# A minibinder against a glycosyl transferase family 28 domain protein

The target was a glycosyl transferase family 28 C-terminal domain-containing protein from Cellvibrionales: MIFVSVGTQLPFERLIRSMDFWSEENPDKEVFAQVGKTDYTPCFMAFSEKLSPAEYTEKVNNADLIVSHVGMGTIITGLEHFKKMILMPRLAEMGEHRNDHQLGTAEKFSHIDSIVIVNSEYELKEAIDEHLSETRNNSVSTNVRTSPELINKLRDFIKTG

The starting design was an 84-residue minibinder: SFKRLKRLEKLLEEVILKIDEEDVQDFIQIMIIYYKGVKEGKISKKKKEKADKLMEKLIKKYAKRDKKAVELMEKIEAIIDELN

Folding the sequences together gives this model.
């Protein structure tokens, strides 16, 4: 299941539309979106305006992939639960945020292996498709392995933290 | 606490924007422990001591480099010290 979240304060129609279009093209993939308060109604994915804290935690736990804005709460929660995240920064020039702090935040997290930063619908679709391809290839075996050193660092980080 | 958690989120973001990339991994450990603690209203002493040690290391590193970053780190610690 792909979990899409936009946070609680501001709409993020660009992300929600992009995921709805991706879902139209990928009807066999389960997508659930927390869309916030918005005038756009998804046609091809399940959605809710709000989630309780318990519902949010359940969606994160059940997610194979998180797609979201660059919010600190989302990033921290995804890292705590060992989730791959594709993050789209909100842009002030598009009226998505008062400033471009999310771009700066995205840069700081861009070097974390479990985080992919995207800036467009095209990049989002490519990042999702690449993730799904890697997951399929890993389940078949004989693929180039992710570095054991990185995996062990993440495990040690969570176990000791 | 929704207000306390939102203040913490803002402070954490302001700090991440000011620290060197090499310190991000240590700060991630701090963020996870402190954020969970404020969300749940408590932190175990063992986890708090670990996060506090990492934060003290950053405060010492930035003490002469960026006073504003240290002020933000100290505000974060004040939020955490309010927990029992």

The site was mostly helical, with nonpolar target residues such as M72, I76, L79, F109 and F157 lying among polar ones such as E80, H101 and K108. The binder's first two helices supplied most of the contacts, and its third reached the target's C terminus.

All structures and binding outcomes here come from computation, with none measured. Each step changed two binder residues in the reference, the best design up to that point.

## Step 1: I33→H and Y35→I

The predicted effect of I33→H and Y35→I was strongly negative. In helix 2, Y35 had rested on target G73 and I76, whereas isoleucine reached only I76, and the pose shifted. Position 33 held no steady contact either way. Glycine leaves room that a ring can cover, so the shorter side chain may have left a gap.

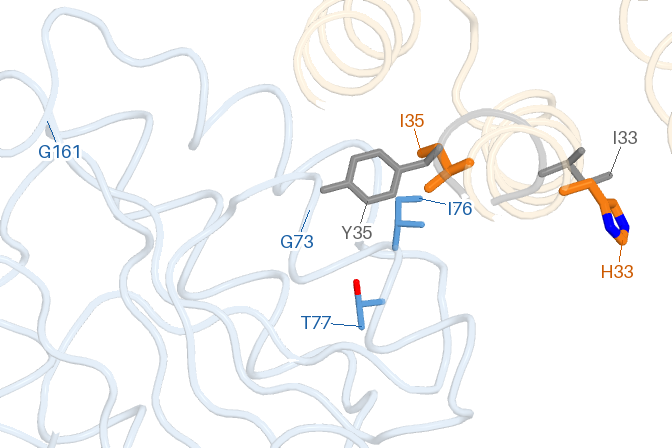
Y35→I and I33→H are shown near target G73, I76 and T77, with old side chains gray, new ones orange and target residues blue. Only one of the repeated predictions is pictured each time, with dashes for its possible hydrogen bonds; only those that persist from model to model count as bonds in the text.

## Step 2: Q25→H and K50→L

Q25→H with K50→L made little predicted difference, and the reference stayed. Position 25, in helix 2, gave up a faint contact with target I112. In helix 3, leucine lay against target F157, which lysine had only grazed, but this nonpolar contact brought no net gain.

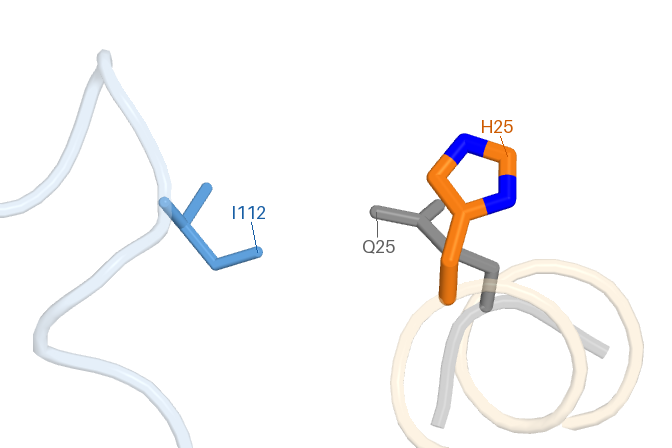
Q25→H is shown beside target I112.

## Step 3: K6→L and L12→M

K6→L and L12→M, both in helix 1, had a positive predicted effect and were carried forward. L12 had only brushed target M72 and I76, while the longer, flexible methionine settled against both. Position 6 traded a faint contact with target T8 for packing on Q9, and binder E13 moved its hydrogen bond from target T105 to H101. Closer packing plausibly helped, though neither change was tested alone.

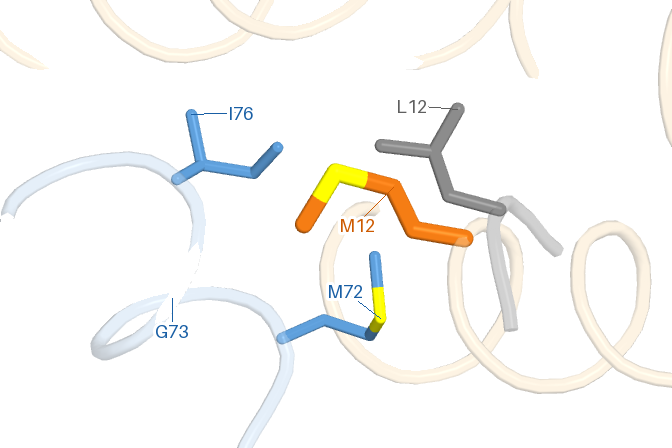
L12→M is shown with target M72, G73 and I76.

## Step 4: L17→H and L54→P

For L17→H and L54→P, the predicted effect was negative. Histidine, in helix 1, kept leucine's contacts with target H101 and G104 and added hydrogen bonds to T105, but binder I16 lost its backbone bond to target K108. Proline abandoned L54's contact with target F157 and may have disturbed helix 3, since it lacks the amide hydrogen a helix uses.

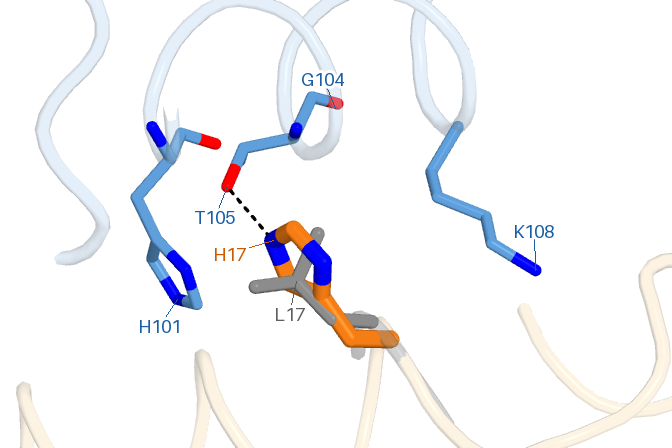
L17→H is shown among target H101, G104, T105 and K108.

## Step 5: Q29→I and K36→S

The prediction was essentially unchanged by Q29→I and K36→S, and neither was kept. Position 29, in helix 2, moved from target F157 to K153. Further along that helix, serine replaced lysine's salt bridge to target E80 with a hydrogen bond, suggesting that the charge pair was dispensable here.

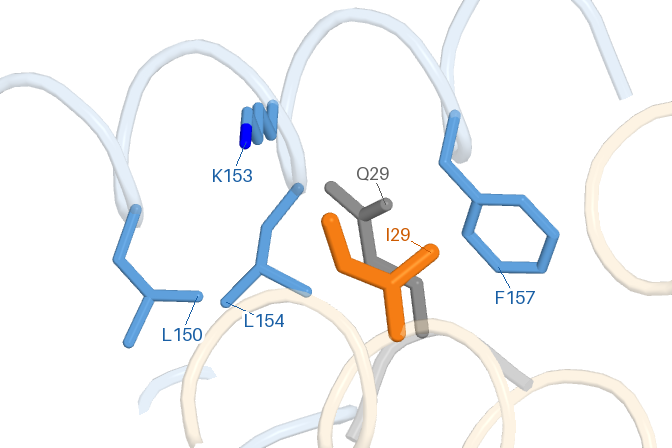
Q29→I is shown near target L150, K153, L154 and F157.

## Step 6: L17→A and K46→F

L17→A and K46→F produced a large negative effect in the prediction. Alanine no longer reached target H101 or G104 and only skimmed K108, and binder I16 again lost its backbone bond. In helix 3, K46 had been marginal at target T160, and phenylalanine found no steady partner. The loss of leucine's bulk seemed the likelier cause.

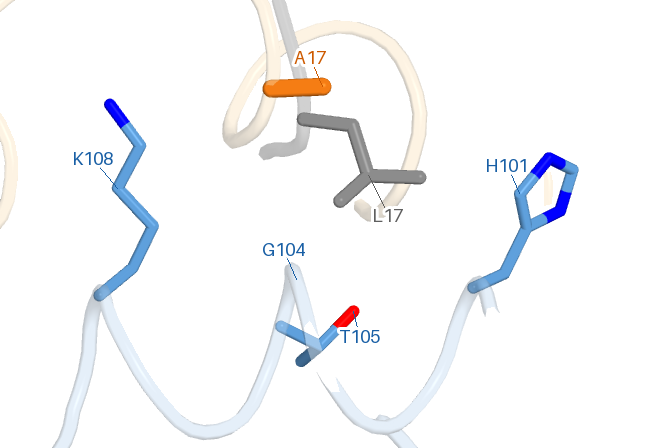
L17→A is shown with target H101, G104, T105 and K108.

## Step 7: E13→I and K18→H

With E13→I and K18→H in helix 1, the predicted effect was sharply negative. Glutamate had both lain against target H101 and hydrogen-bonded to it. Isoleucine, which cannot make that bond, contacted target M72 instead. Position 18 lost only a glancing contact with target K108, so suspicion fell mainly on position 13.

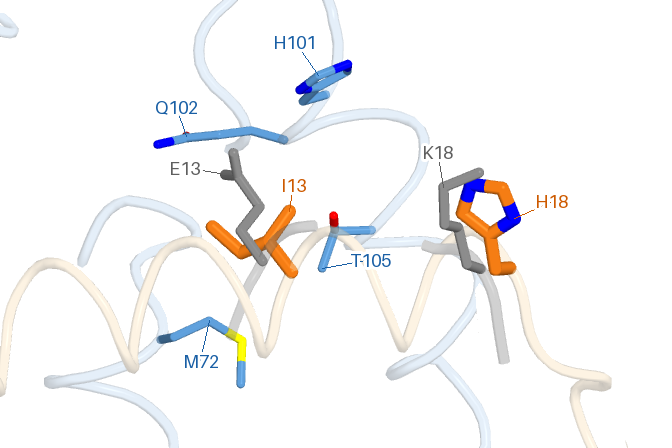
E13→I and K18→H are shown near target M72, H101, Q102 and T105.

## Step 8: L17→Q and I32→W

The pair L17→Q and I32→W was predicted to have a strongly negative effect. Glutamine hydrogen-bonded to target T105 and the H101 backbone, yet binder E13 lost its hold on H101. In helix 2, I32 had sat among target I76, E80, L154 and I158, and tryptophan exchanged I76 for L79. Either an oversized ring or a polar residue at 17 could have been responsible.

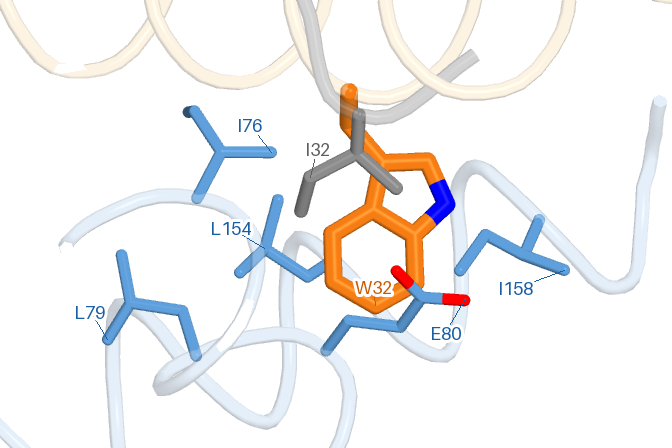
I32→W is shown among target I76, L79, E80, L154 and I158.

## Step 9: L6→H and K50→F

L6→H with K50→F gave a negative predicted effect. Histidine preserved the contact with target Q9. In this reference, unlike the starting design, K50 lay along target F157 and hydrogen-bonded to its backbone and to T160. Phenylalanine kept only the packing. The lost bonds might explain why this replacement fared worse than leucine had in step 2.

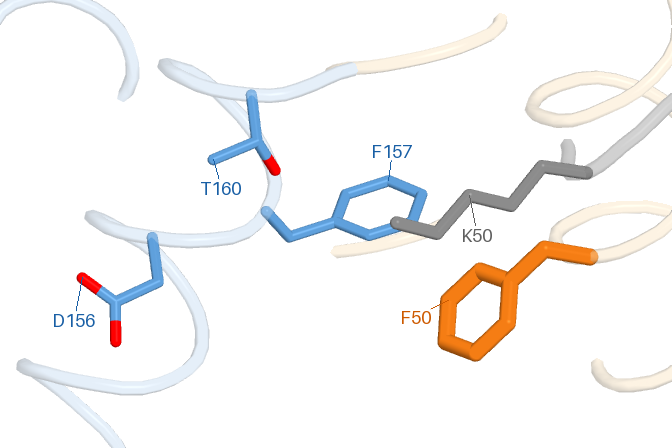
K50→F is shown beside target D156, F157 and T160.

## Step 10: L5→V and I28→V

The predicted effect of L5→V and I28→V was positive, and this design became the reference. Position 5, in helix 1, had no steady target contact before or after. In helix 2, V28 retained target L79 and F109 while exchanging L154 for I76, and binder V24 came to rest on F109. Removing one carbon may have let the helix sit more snugly, although an indirect contribution from V5 remained possible.

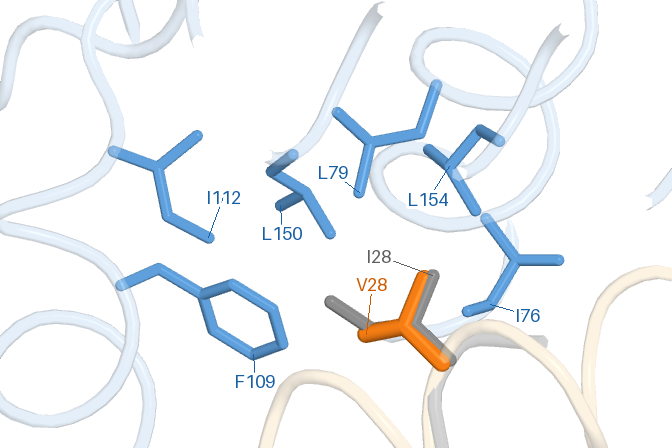
I28→V is shown among target I76, L79, F109, I112, L150 and L154.

## Step 11: Q29→K and L54→I

Q29→K and L54→I were neutral in the prediction and were not retained. Both positions still leaned on target F157, apparently because lysine's carbon chain and isoleucine could cover the ring much as their predecessors had.

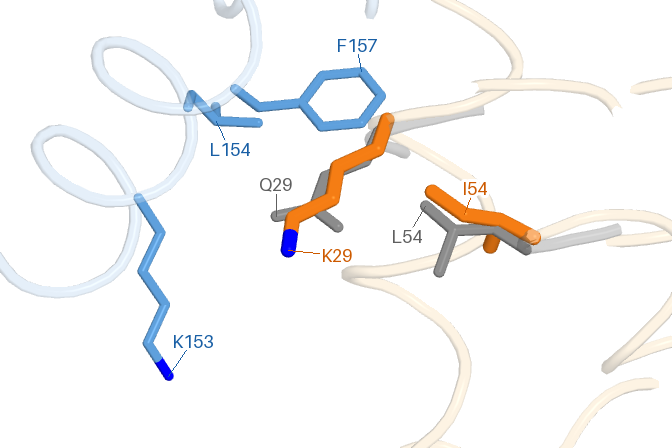
Q29→K and L54→I are shown near target K153, L154 and F157.

## Step 12: E13→L and Q25→K

A strongly negative predicted effect followed E13→L and Q25→K. Leucine contacted target M72 and H101 but could not hydrogen-bond. Lysine lost Q25's contact with target L150, and binder K50 lost its bond to the F157 backbone. Together with step 7, this suggested that nonpolar packing could not replace glutamate's polar contact.

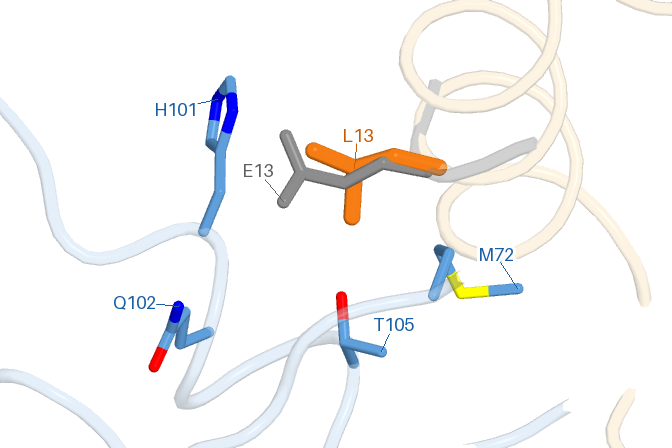
E13→L is shown with target M72, H101, Q102 and T105.

## Step 13: Q25→D and Q29→K

Q25→D with Q29→K left the prediction about level, so the reference stood. Aspartate kept target L150 and added a hydrogen bond to H111, while lysine spanned target K153 and F157. The extra contacts brought no evident benefit.

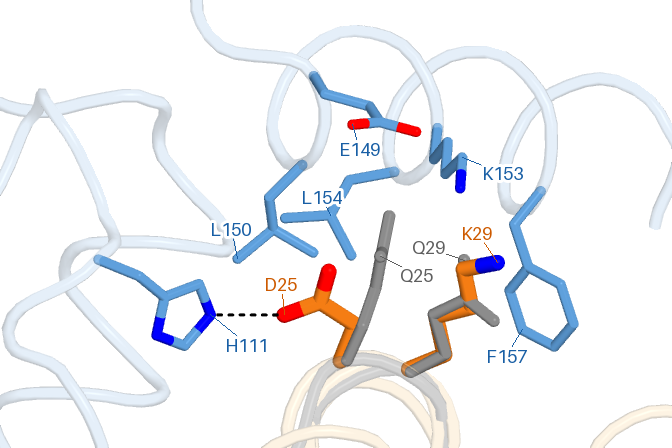
Q25→D and Q29→K are shown near target H111, L150, K153 and F157.

## Step 14: L6→K and I16→P

For L6→K and I16→P, the predicted effect was severely negative. The variant could not be placed reliably on the target, so its contacts were unknown. L6 had by then been only lightly touching target Q9, whereas I16 had nestled among M72, T105, K108 and F109 and bonded through its backbone to K108. Since the starting design had accommodated K6, proline in helix 1 was the likelier cause.

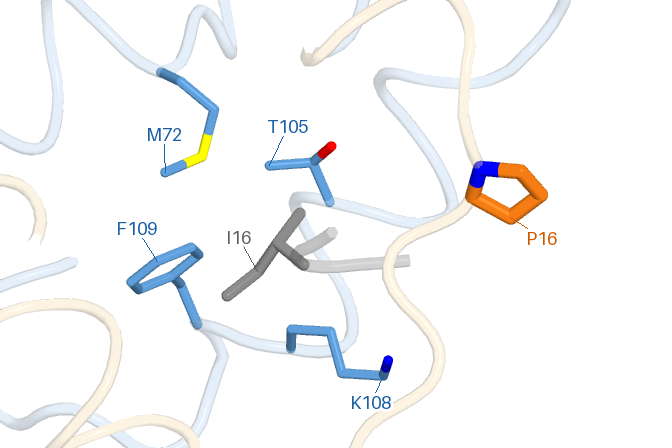
I16→P is shown with target M72, T105, K108 and F109, with the variant laid onto the reference's pose.

## Step 15: M12→Y and Y35→I

M12→Y and Y35→I had a large negative predicted effect. Tyrosine at 12 retained target M72 and I76, but isoleucine at 35 again failed to reach G73. Binder E13 also lost target H101, and binder V28 lost I76. The echo of step 1 pointed toward Y35→I, though crowding by Y12 could have contributed.

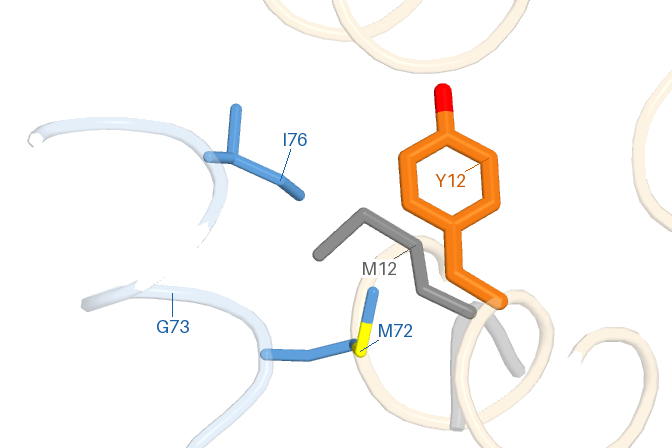
M12→Y is shown with target M72, G73 and I76.

## The final design

The best design came from step 10 and carried L5→V, K6→L, L12→M and I28→V. It ranked above the start, and its interface was predicted with confidence.

Its sequence was: SFKRVLRLEKLMEEVILKIDEEDVQDFVQIMIIYYKGVKEGKISKKKKEKADKLMEKLIKKYAKRDKKAVELMEKIEAIIDELN

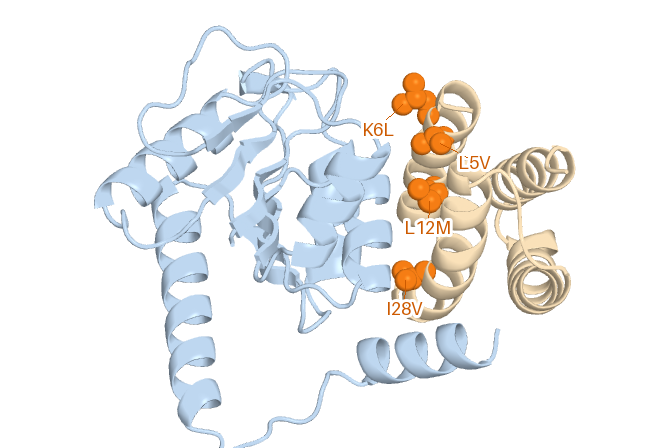
The final complex is shown with the target pale blue, the binder pale orange and the side chains that differ from the start as orange spheres.

## What the target wants from a binder

Because changes came in pairs, preferences at single positions remained inferences. The predictions favored closely fitted nonpolar side chains over target M72, I76, L79 and F109: flexible methionine at binder position 12, isoleucine at 16 and compact valine at 28. They also favored leucine at 17 against target H101 and G104, isoleucine at 32 against L154 and I158, and tyrosine at 35 over G73.

The favored polar contacts ran from binder E13 to target H101, from the binder backbone around 16 to 19 to target K108, and from binder K50 to target T160 and the F157 backbone. Binder positions 29 and 36 appeared more tolerant, as did 25 for histidine or aspartate.

The predictions argued against helical prolines, nonpolar residues at 13, small or polar residues at 17, tryptophan at 32 and isoleucine at 35. New hydrogen bonds alone did not mark an improvement, and both predicted gains came with modest adjustments in nonpolar fit.